Designing a minibinder against a bacterial cofactor biosynthesis domain

The target is a bacterial protein containing a dinitrogenase iron-molybdenum cofactor biosynthesis domain. Its site consists of an exposed beta strand, a neighboring strand, and a nearby helix and loop. All structures and outcomes here are computed, and none has been confirmed by experiment.

Target sequence: MLIACATDNGTEFCIRHFGDAIYYDIYEIDSNSIVFINRIENTTEEEKKHADPNKAKGILSILKKENINIAITKVFGPNIKRISKKLLPVISENILIEESLNELQKNYDLLLNILSKSNHSYFDLLSNKEVILNE

The starting binder has 89 residues: MFIIFRRVRRFFRLLAERFRNANGNEDYRLHPSLRRRDDGTYYFYVRSGGITFRLRLTREELPELIALMAASPEMAEYGEEVISLLASL

Structure prediction before any mutation:
């Protein structure tokens, strides 16, 4: 299960919208391990524009091409519906990436089931529940 | 080349941040290992707490890895086994 963490520093989630992060840190998670795989830099001029739909679309294309299934951050912003069509958004109230990844790992089987259904939804990590997004 | 060296240095910067954030927590001690892949590339692993950090390397990137390990106080403790394996290549 491949997960992209939106971050500026690798330890905390970016508190701006998902498309505005400096880095997207890629983790591979299974029931037994959490492995940092790679860092993707959001180095384009588009990074400077807040809530730019083209920036969010560019990052989603890259993440989909890399077979990433889950994007996790504190705030997705207005593009969460668009994001949810490509991958599963996970909202983490906890800003600390490692603690949130441990919590994701505890929900591994549930998350696999959610991903298999291809629902238009997000996952709330505080409640450990899928939330259906209307069209 | 230049982009490749930045990637290895960035990886060590991530490790340094993790070690610094450990604040004396033994669970976050850095445990390096190196594995040669069938295609002639390498995986460098560093386990720290519940997270393993993986860096894929070409043979040409090994000298920079060795230099960064030797220049990193935390990596100087990772044992001559890893350094000896790298030197034998």
């Amino acid at each position: 299960m491949l997960i992209a963490c939106a971050t500026d520093n690798g330890t905390e989630f970016c508190i701006r919208h998902f498309g505005d992060a400096i880095y997207y840190d890629i983790y591979e998670i299974d029931s037994n391990s959490i492995v940092f795989i790679n860092r993707i830099e959001n180095t384009t001029e588009e990074e400077k524009k807040h809530a730019d739909p083209n920036k969010a679309k560019g990052i989603l294309s890259i993440l989909k091409k890399e077979n990433i299934n889950i994007a996790i951050t504190k705030v997705f912003g207005p593009n969460i519906k668009r994001i949810s069509k490509k991958l599963l958004p996970v909202i983490s109230e906890n800003i600390l990436i490692e603690e949130s990844l441990n919590e994701l790992q505890k929900n591994y089987d549930l998350l696999l089931n959610i991903l298999s259904k291809s629902n238009h939804s997000y996952f709330d990590l505080l409640s450990n529940k899928e939330v259906i997004l209307n069209e | 080349m230049f982009i490749i060296f930045r990637r290895v240095r960035r990886f060590f910067r991530l490790l340094a941040e993790r070690f610094r954030n450990a604040n004396g927590n033994e669970d976050y001690r850095l445990h390096p290992s190196l594995r040669r892949r069938d295609d002639g590339t390498y995986y460098f692993y560093v386990r720290s707490g519940g997270i393993t950090f993986r860096l894929r390397l070409t043979r040409e990137e090994l000298p920079e890895l060795i230099a960064l390990m030797a220049a990193s106080p935390e990596m100087a403790e990772y044992g001559e086994e890893v350094i000896s394996l790298l030197a034998s290549l």

The binder's third strand pairs with the target's exposed strand through backbone hydrogen bonds to I34 and F36. Its first helix lies alongside, touching target F36 and R39 and forming salt bridges with target E41 and E98. Every mutation is in the binder, and each variant is made from and compared with the parent, the best design so far.

The first variant combines R18N, in the first helix, with Y28L, in a loop. R18 forms a salt bridge with target E98, and Y28 hydrogen-bonds to the same glutamate. Is predicted binding impaired? Yes, severely, and no reliable complex emerges. Asparagine is short and neutral, and leucine has no hydroxyl, so E98 probably loses both partners, though their shares in the damage cannot be separated.

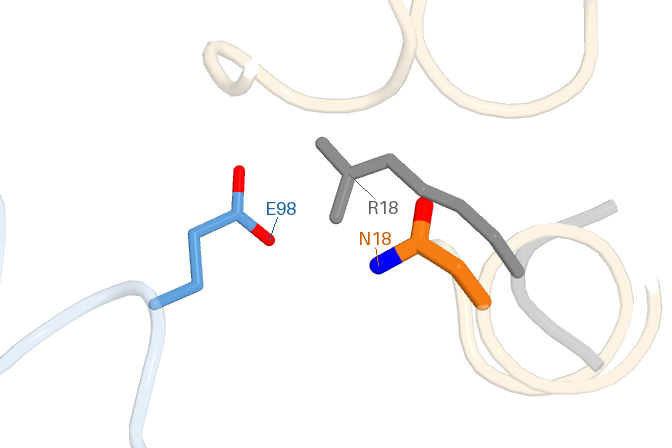
R18N beside target E98, with the old side chain in gray, the new one in orange and target residues in blue. Each close-up shows one of several predicted models, with close polar atoms joined by dashes; the text counts only contacts that most of the models share.

H31R changes the first strand and D38E a loop, where neither original residue makes lasting contact with the target. Is this variant's predicted binding better, worse or tied? Better, and it becomes the parent. The new residues also stay clear of the target, so the contacts do not explain the gain.

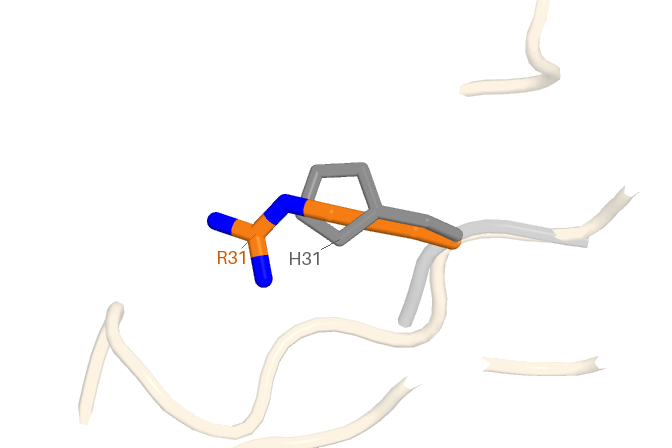
H31R, with no target residue close enough to be drawn.

N21 in the first helix grazes target T11, while T52 in the third strand shares backbone hydrogen bonds with target I34 and F36. Would the binder be expected to bind better or worse after N21D and T52V? Much worse, with no dependable placement. Valine suits strands and keeps those backbone groups, so the cause is unclear: it could be the lost threonine hydroxyl or the added negative charge.

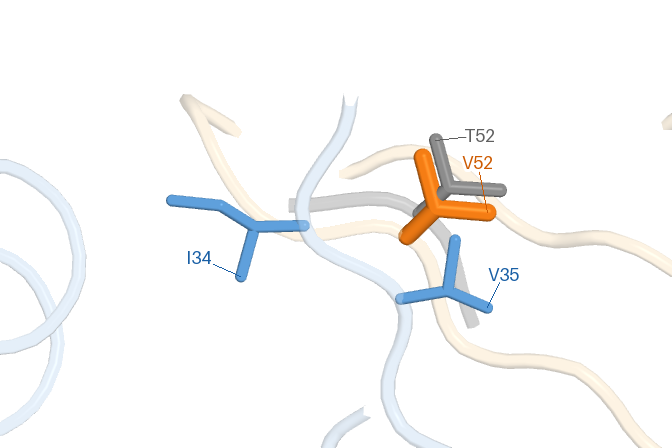
T52V with target I34 and V35.

R18H alters the arginine paired with target E98, and F53I replaces a third-strand ring that rests against target F36. Is the variant predicted to bind less or more avidly than the parent? Far less avidly, and its position becomes uncertain. Histidine is shorter than arginine and mostly uncharged, while isoleucine lacks a flat aromatic face, so either contact could suffer.

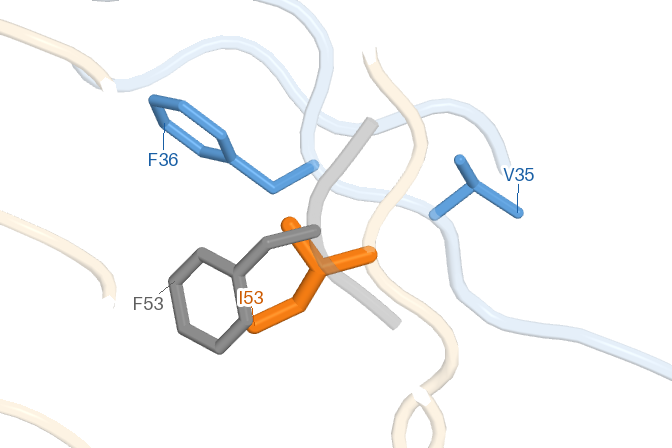
F53I with target V35 and F36.

I51, in the third strand, nestles among target Y27, I34 and E98. Would I51V be expected to raise or lower binding? Lower it sharply, leaving no trustworthy bound arrangement. This mutation stands alone and removes just one carbon, which suggests that isoleucine's full reach is needed to fill the space between the target's sheet and helix.

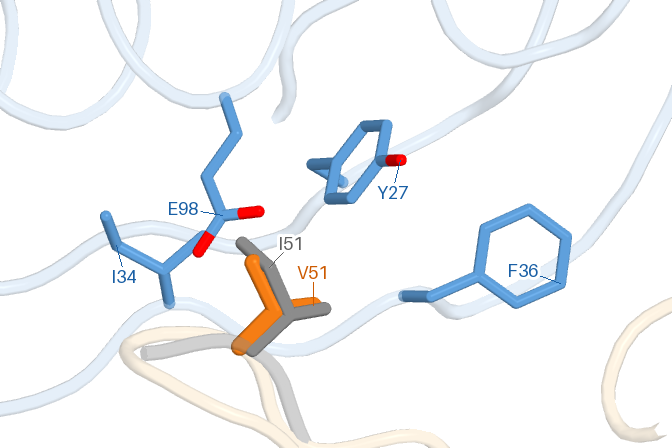
I51V with target Y27, I34, F36 and E98.

In the current parent, R10 of the first helix only brushes target R39 and E41, while R18 pairs with target E98. Is R10Q with R18N a predicted upgrade? No, it is a large downgrade, without a credible complex. R18N has now appeared in two such variants with different companions, which points toward the lost salt bridge without isolating it.

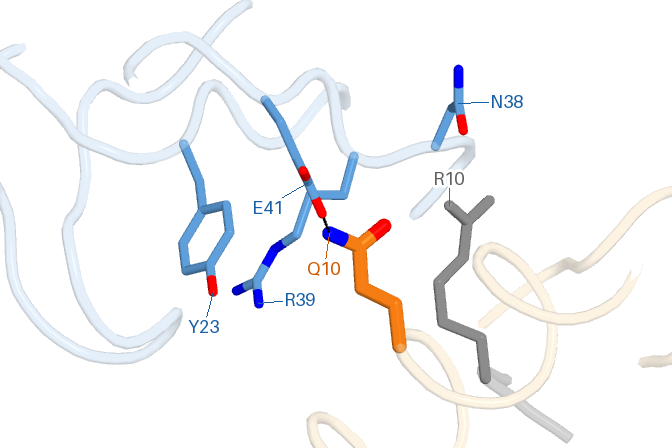
R10Q with target Y23, N38, R39 and E41.

R18K keeps the positive charge facing target E98, and F53Y adds a hydroxyl to the ring lying on target F36. Does the pair impair modelled binding? Yes, greatly. Y53 still meets F36, but K18 hydrogen-bonds to the backbone of target G10 in place of the salt bridge. Charge alone may be insufficient without arginine's length and forked tip, although the tyrosine hydroxyl could also be costly.

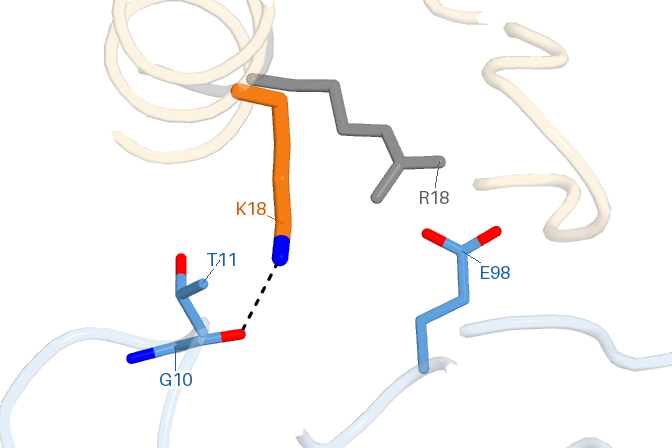
R18K with target G10, T11 and E98.

R10K changes the arginine skimming target R39 and E41, and F53W enlarges the ring against target F36. Does the prediction come out better, worse or level? Far worse. K10 leans on R39 and hydrogen-bonds to its backbone, and W53 remains against F36, so the contacts offer little explanation. The bulkier ring may fit less well even while touching the same partner.

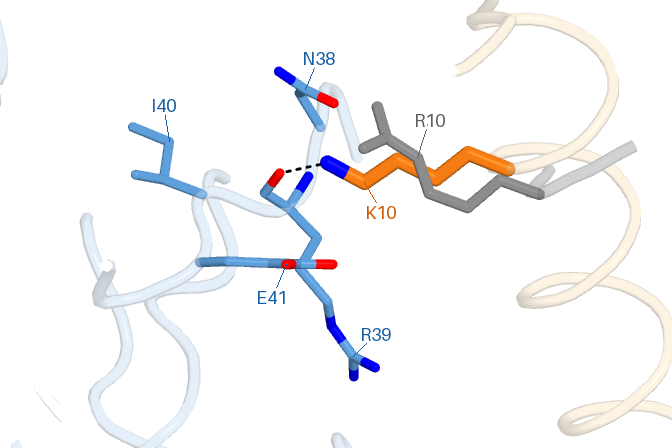
R10K with target N38, R39, I40 and E41.

E17 in the first helix lightly touches target N9. R54 in the third strand forms a salt bridge with target E28, lies against I37 and shares backbone hydrogen bonding with F36. Should binding be better or worse after E17R and R54Q? Much worse, by prediction, with no settled placement. Glutamine cannot keep the salt bridge, and the charge reversal at position 17 may add to the loss.

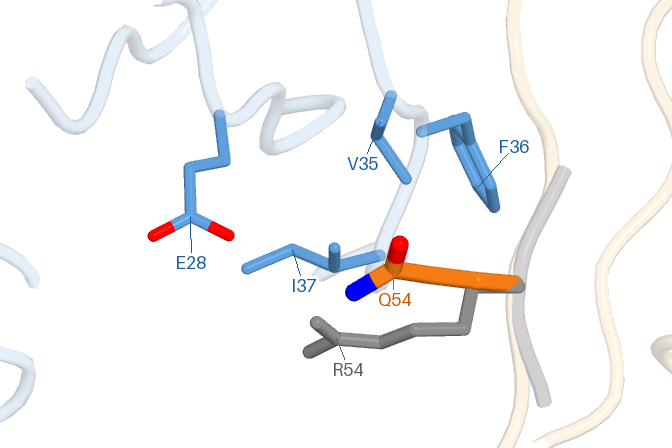
R54Q laid onto the parent's pose, with target E28, V35, F36 and I37.

Now E17R, at the glutamate grazing target N9, is paired with F53W, at the ring contacting target F36. Is binding expected to be less or more avid? Far less avid, and the complex is unresolved. Each mutation has already appeared in a poor variant, so both remain suspect. Tryptophan may crowd the interface, and R17 may be repelled by target R39.

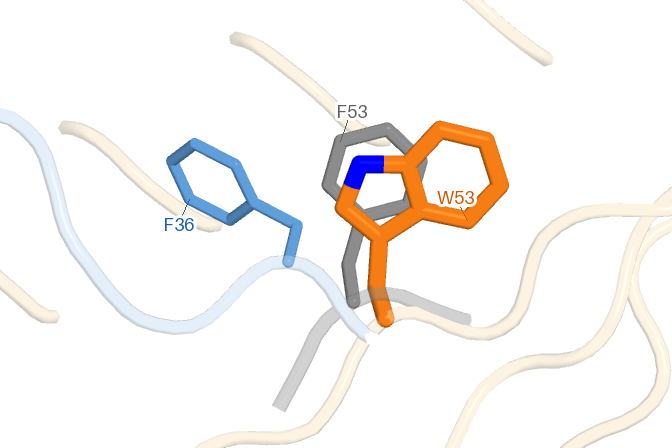
F53W with target F36.

E17Q neutralizes the side chain near target N9. G50T adds a side chain to the loop before the third strand, where glycine only just reaches target I34 and E98. Would these be expected to raise or lower binding? Raise it, and the variant becomes the parent. Q17 merely brushes target N9 and T11. T50, however, hydrogen-bonds to target E98 and N102, including a backbone hydrogen bond with E98, and sits against N102. This polar grip on the target's helix is the likelier source of the gain, though neither mutation is tried alone.

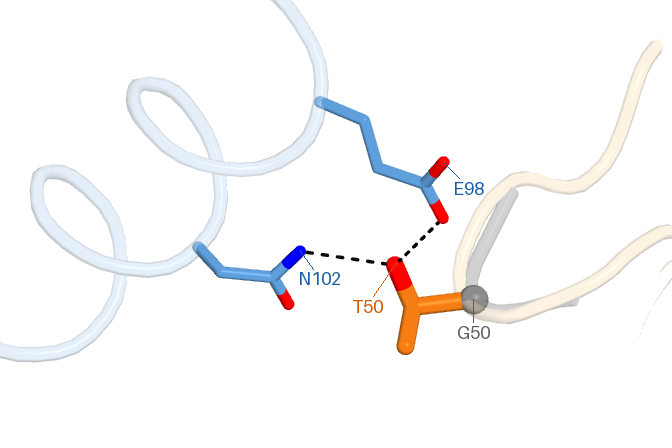
G50T with target E98 and N102.

Q17M replaces the glutamine at the fringe of target N9 and T11, and T50V replaces the threonine bonded to target E98 and N102. Is this an upgrade in predicted binding? No, it is a steep downgrade, with no reliable docking. Valine has threonine's shape without its hydroxyl, so it may put a nonpolar group against polar partners. Methionine could contribute too.

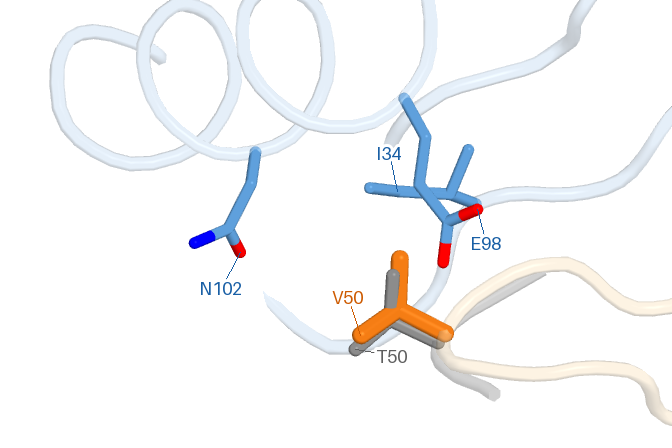
T50V with target I34, E98 and N102.

Loop residue G49 makes slight contact with target E98. R54 pairs with target E28, lies along V35 and I37, and bonds to F36 through the backbone. Is predicted binding impaired by G49R with R54L? Yes, heavily, and the binder has no clear placement. Leucine, like glutamine earlier, gives up the salt bridge, though the loop may also need glycine's small size or flexibility.

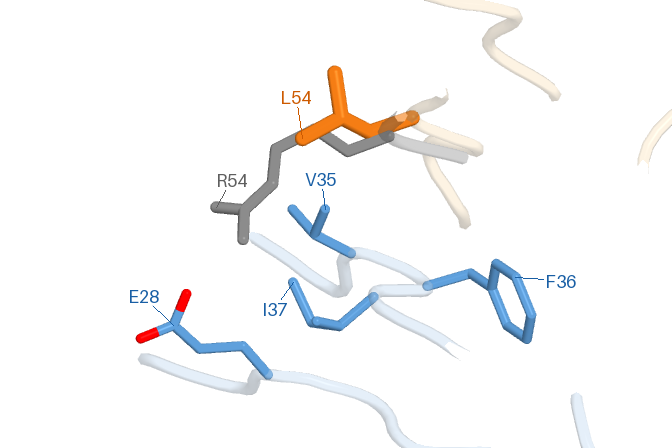
R54L with target E28, V35, F36 and I37.

T52R changes only the residue whose backbone pairs with target I34 and F36. Is the computed outcome better, worse or a tie? Far worse. The backbone bonds survive, but binder R10 loses a salt bridge to target E41, present in this parent's model, and binder R54 loses contact with target I37. The long side chain may disturb how the binder sits. Since the valine variant also fares poorly, threonine's compactness and hydroxyl may both matter.

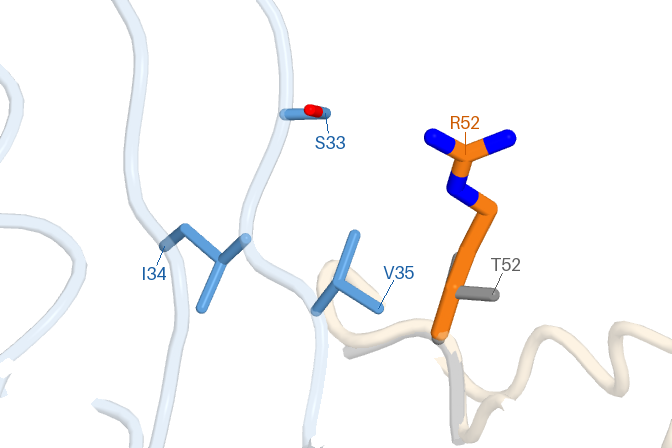
T52R with target S33, I34 and V35.

I51P puts proline in place of the isoleucine tucked among target Y27, I34 and E98. Would the binder be predicted to bind better or worse? Much worse, with no convincing complex. Like valine, proline probably underfills this space, and its constrained backbone, which lacks an amide hydrogen, is also likely to distort the strand.

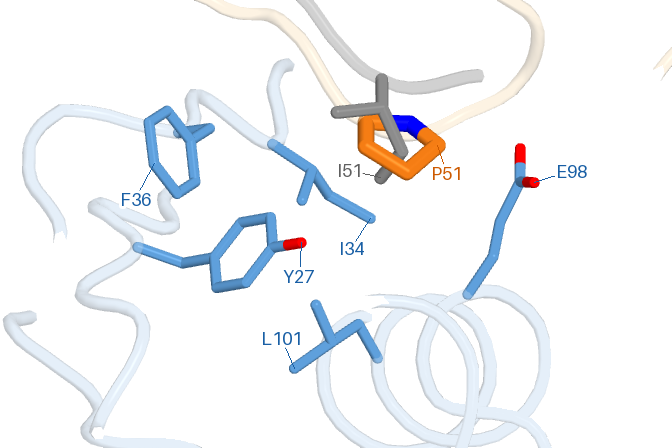
I51P laid onto the parent's pose, with target Y27, I34, F36, E98 and L101.

L14 in the first helix rests on target F36. Is the L14V variant predicted to bind less or more avidly? More avidly, so it becomes the parent. V14 touches both F36 and target R39. Binder F11 now reaches F36 too, and binder Q17 meets target N9 and hydrogen-bonds to R39, while binder I51 and R54 lose contact with target I34 and I37, respectively. The smaller side chain may let the helix settle closer.

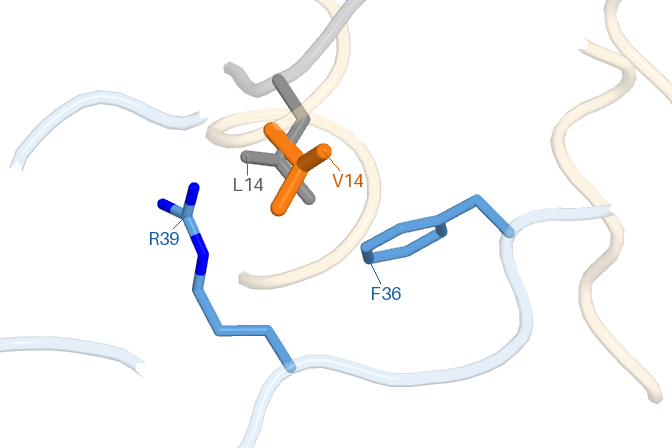
L14V with target F36 and R39.

In the first helix, R10 now only skims target N38, R39 and E41, and R13 has no consistent target contact. Would R10T with R13L be expected to raise or lower binding? Raise it, and both are kept. T10 lies against R39, while L13 makes no lasting contact. Binder Q17 loses its hydrogen bond to R39, and binder N21 loses its contacts with target N9 and T11. Removing positive charge near R39 may help, but neither mutation can be credited separately.

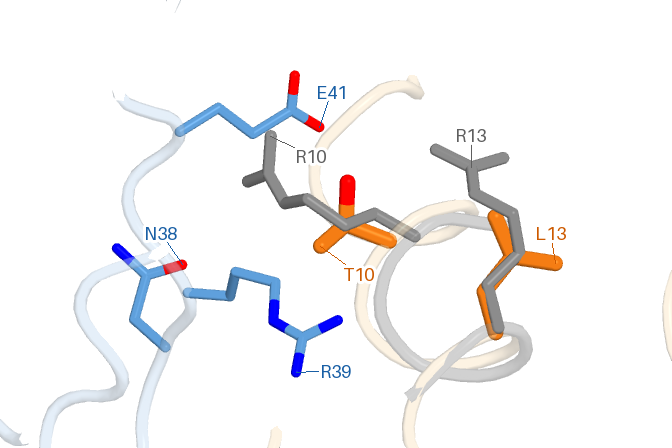
R10T and R13L with target N38, R39 and E41.

This last variant is the best design overall, carrying R10T, R13L, L14V, E17Q, H31R, D38E and G50T. It is predicted to bind far better than the start, with a confidently modelled interface in which binder R6 supplies the salt bridge to target E41.

Final sequence: MFIIFRRVRTFFLVLAQRFRNANGNEDYRLRPSLRRREDGTYYFYVRSGTITFRLRLTREELPELIALMAASPEMAEYGEEVISLLASL

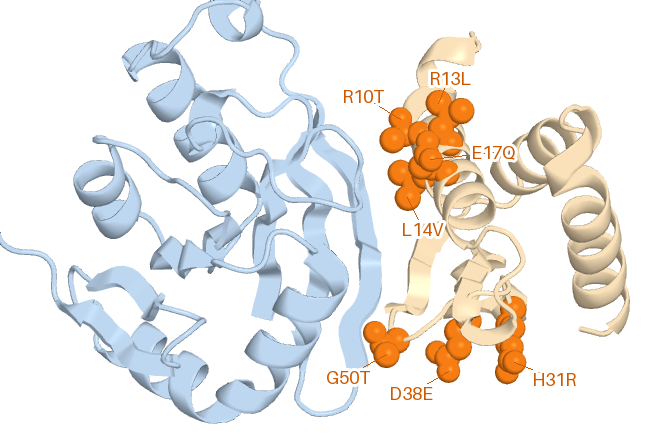
The final complex, with the target in pale blue, the binder in pale orange and side chains that differ from the start as orange spheres.

The predictions favor a binder that pairs a strand with target I34 and F36, using threonine at position 52. The clearest side-chain preferences come from single mutations: isoleucine at 51 against target Y27 and E98, threonine over arginine at 52, and valine over leucine at 14. Binder V14, F11 and F53 together give target F36 a hydrophobic cover.

Around that center, the predictions favor polar partners for the target's polar residues: R18 for E98, R54 for E28, and T50 for E98 and N102. A small neutral residue at position 10 appears to suit target R39. These preferences, like that for phenylalanine at 53, rest on paired mutations and are less certain.

The changes to avoid, on this computed evidence, are shortening I51 or making it proline, putting a long charged residue at 52, and probably replacing F53, making position 50 hydrophobic or giving up either R18 or R54, even for a similar residue.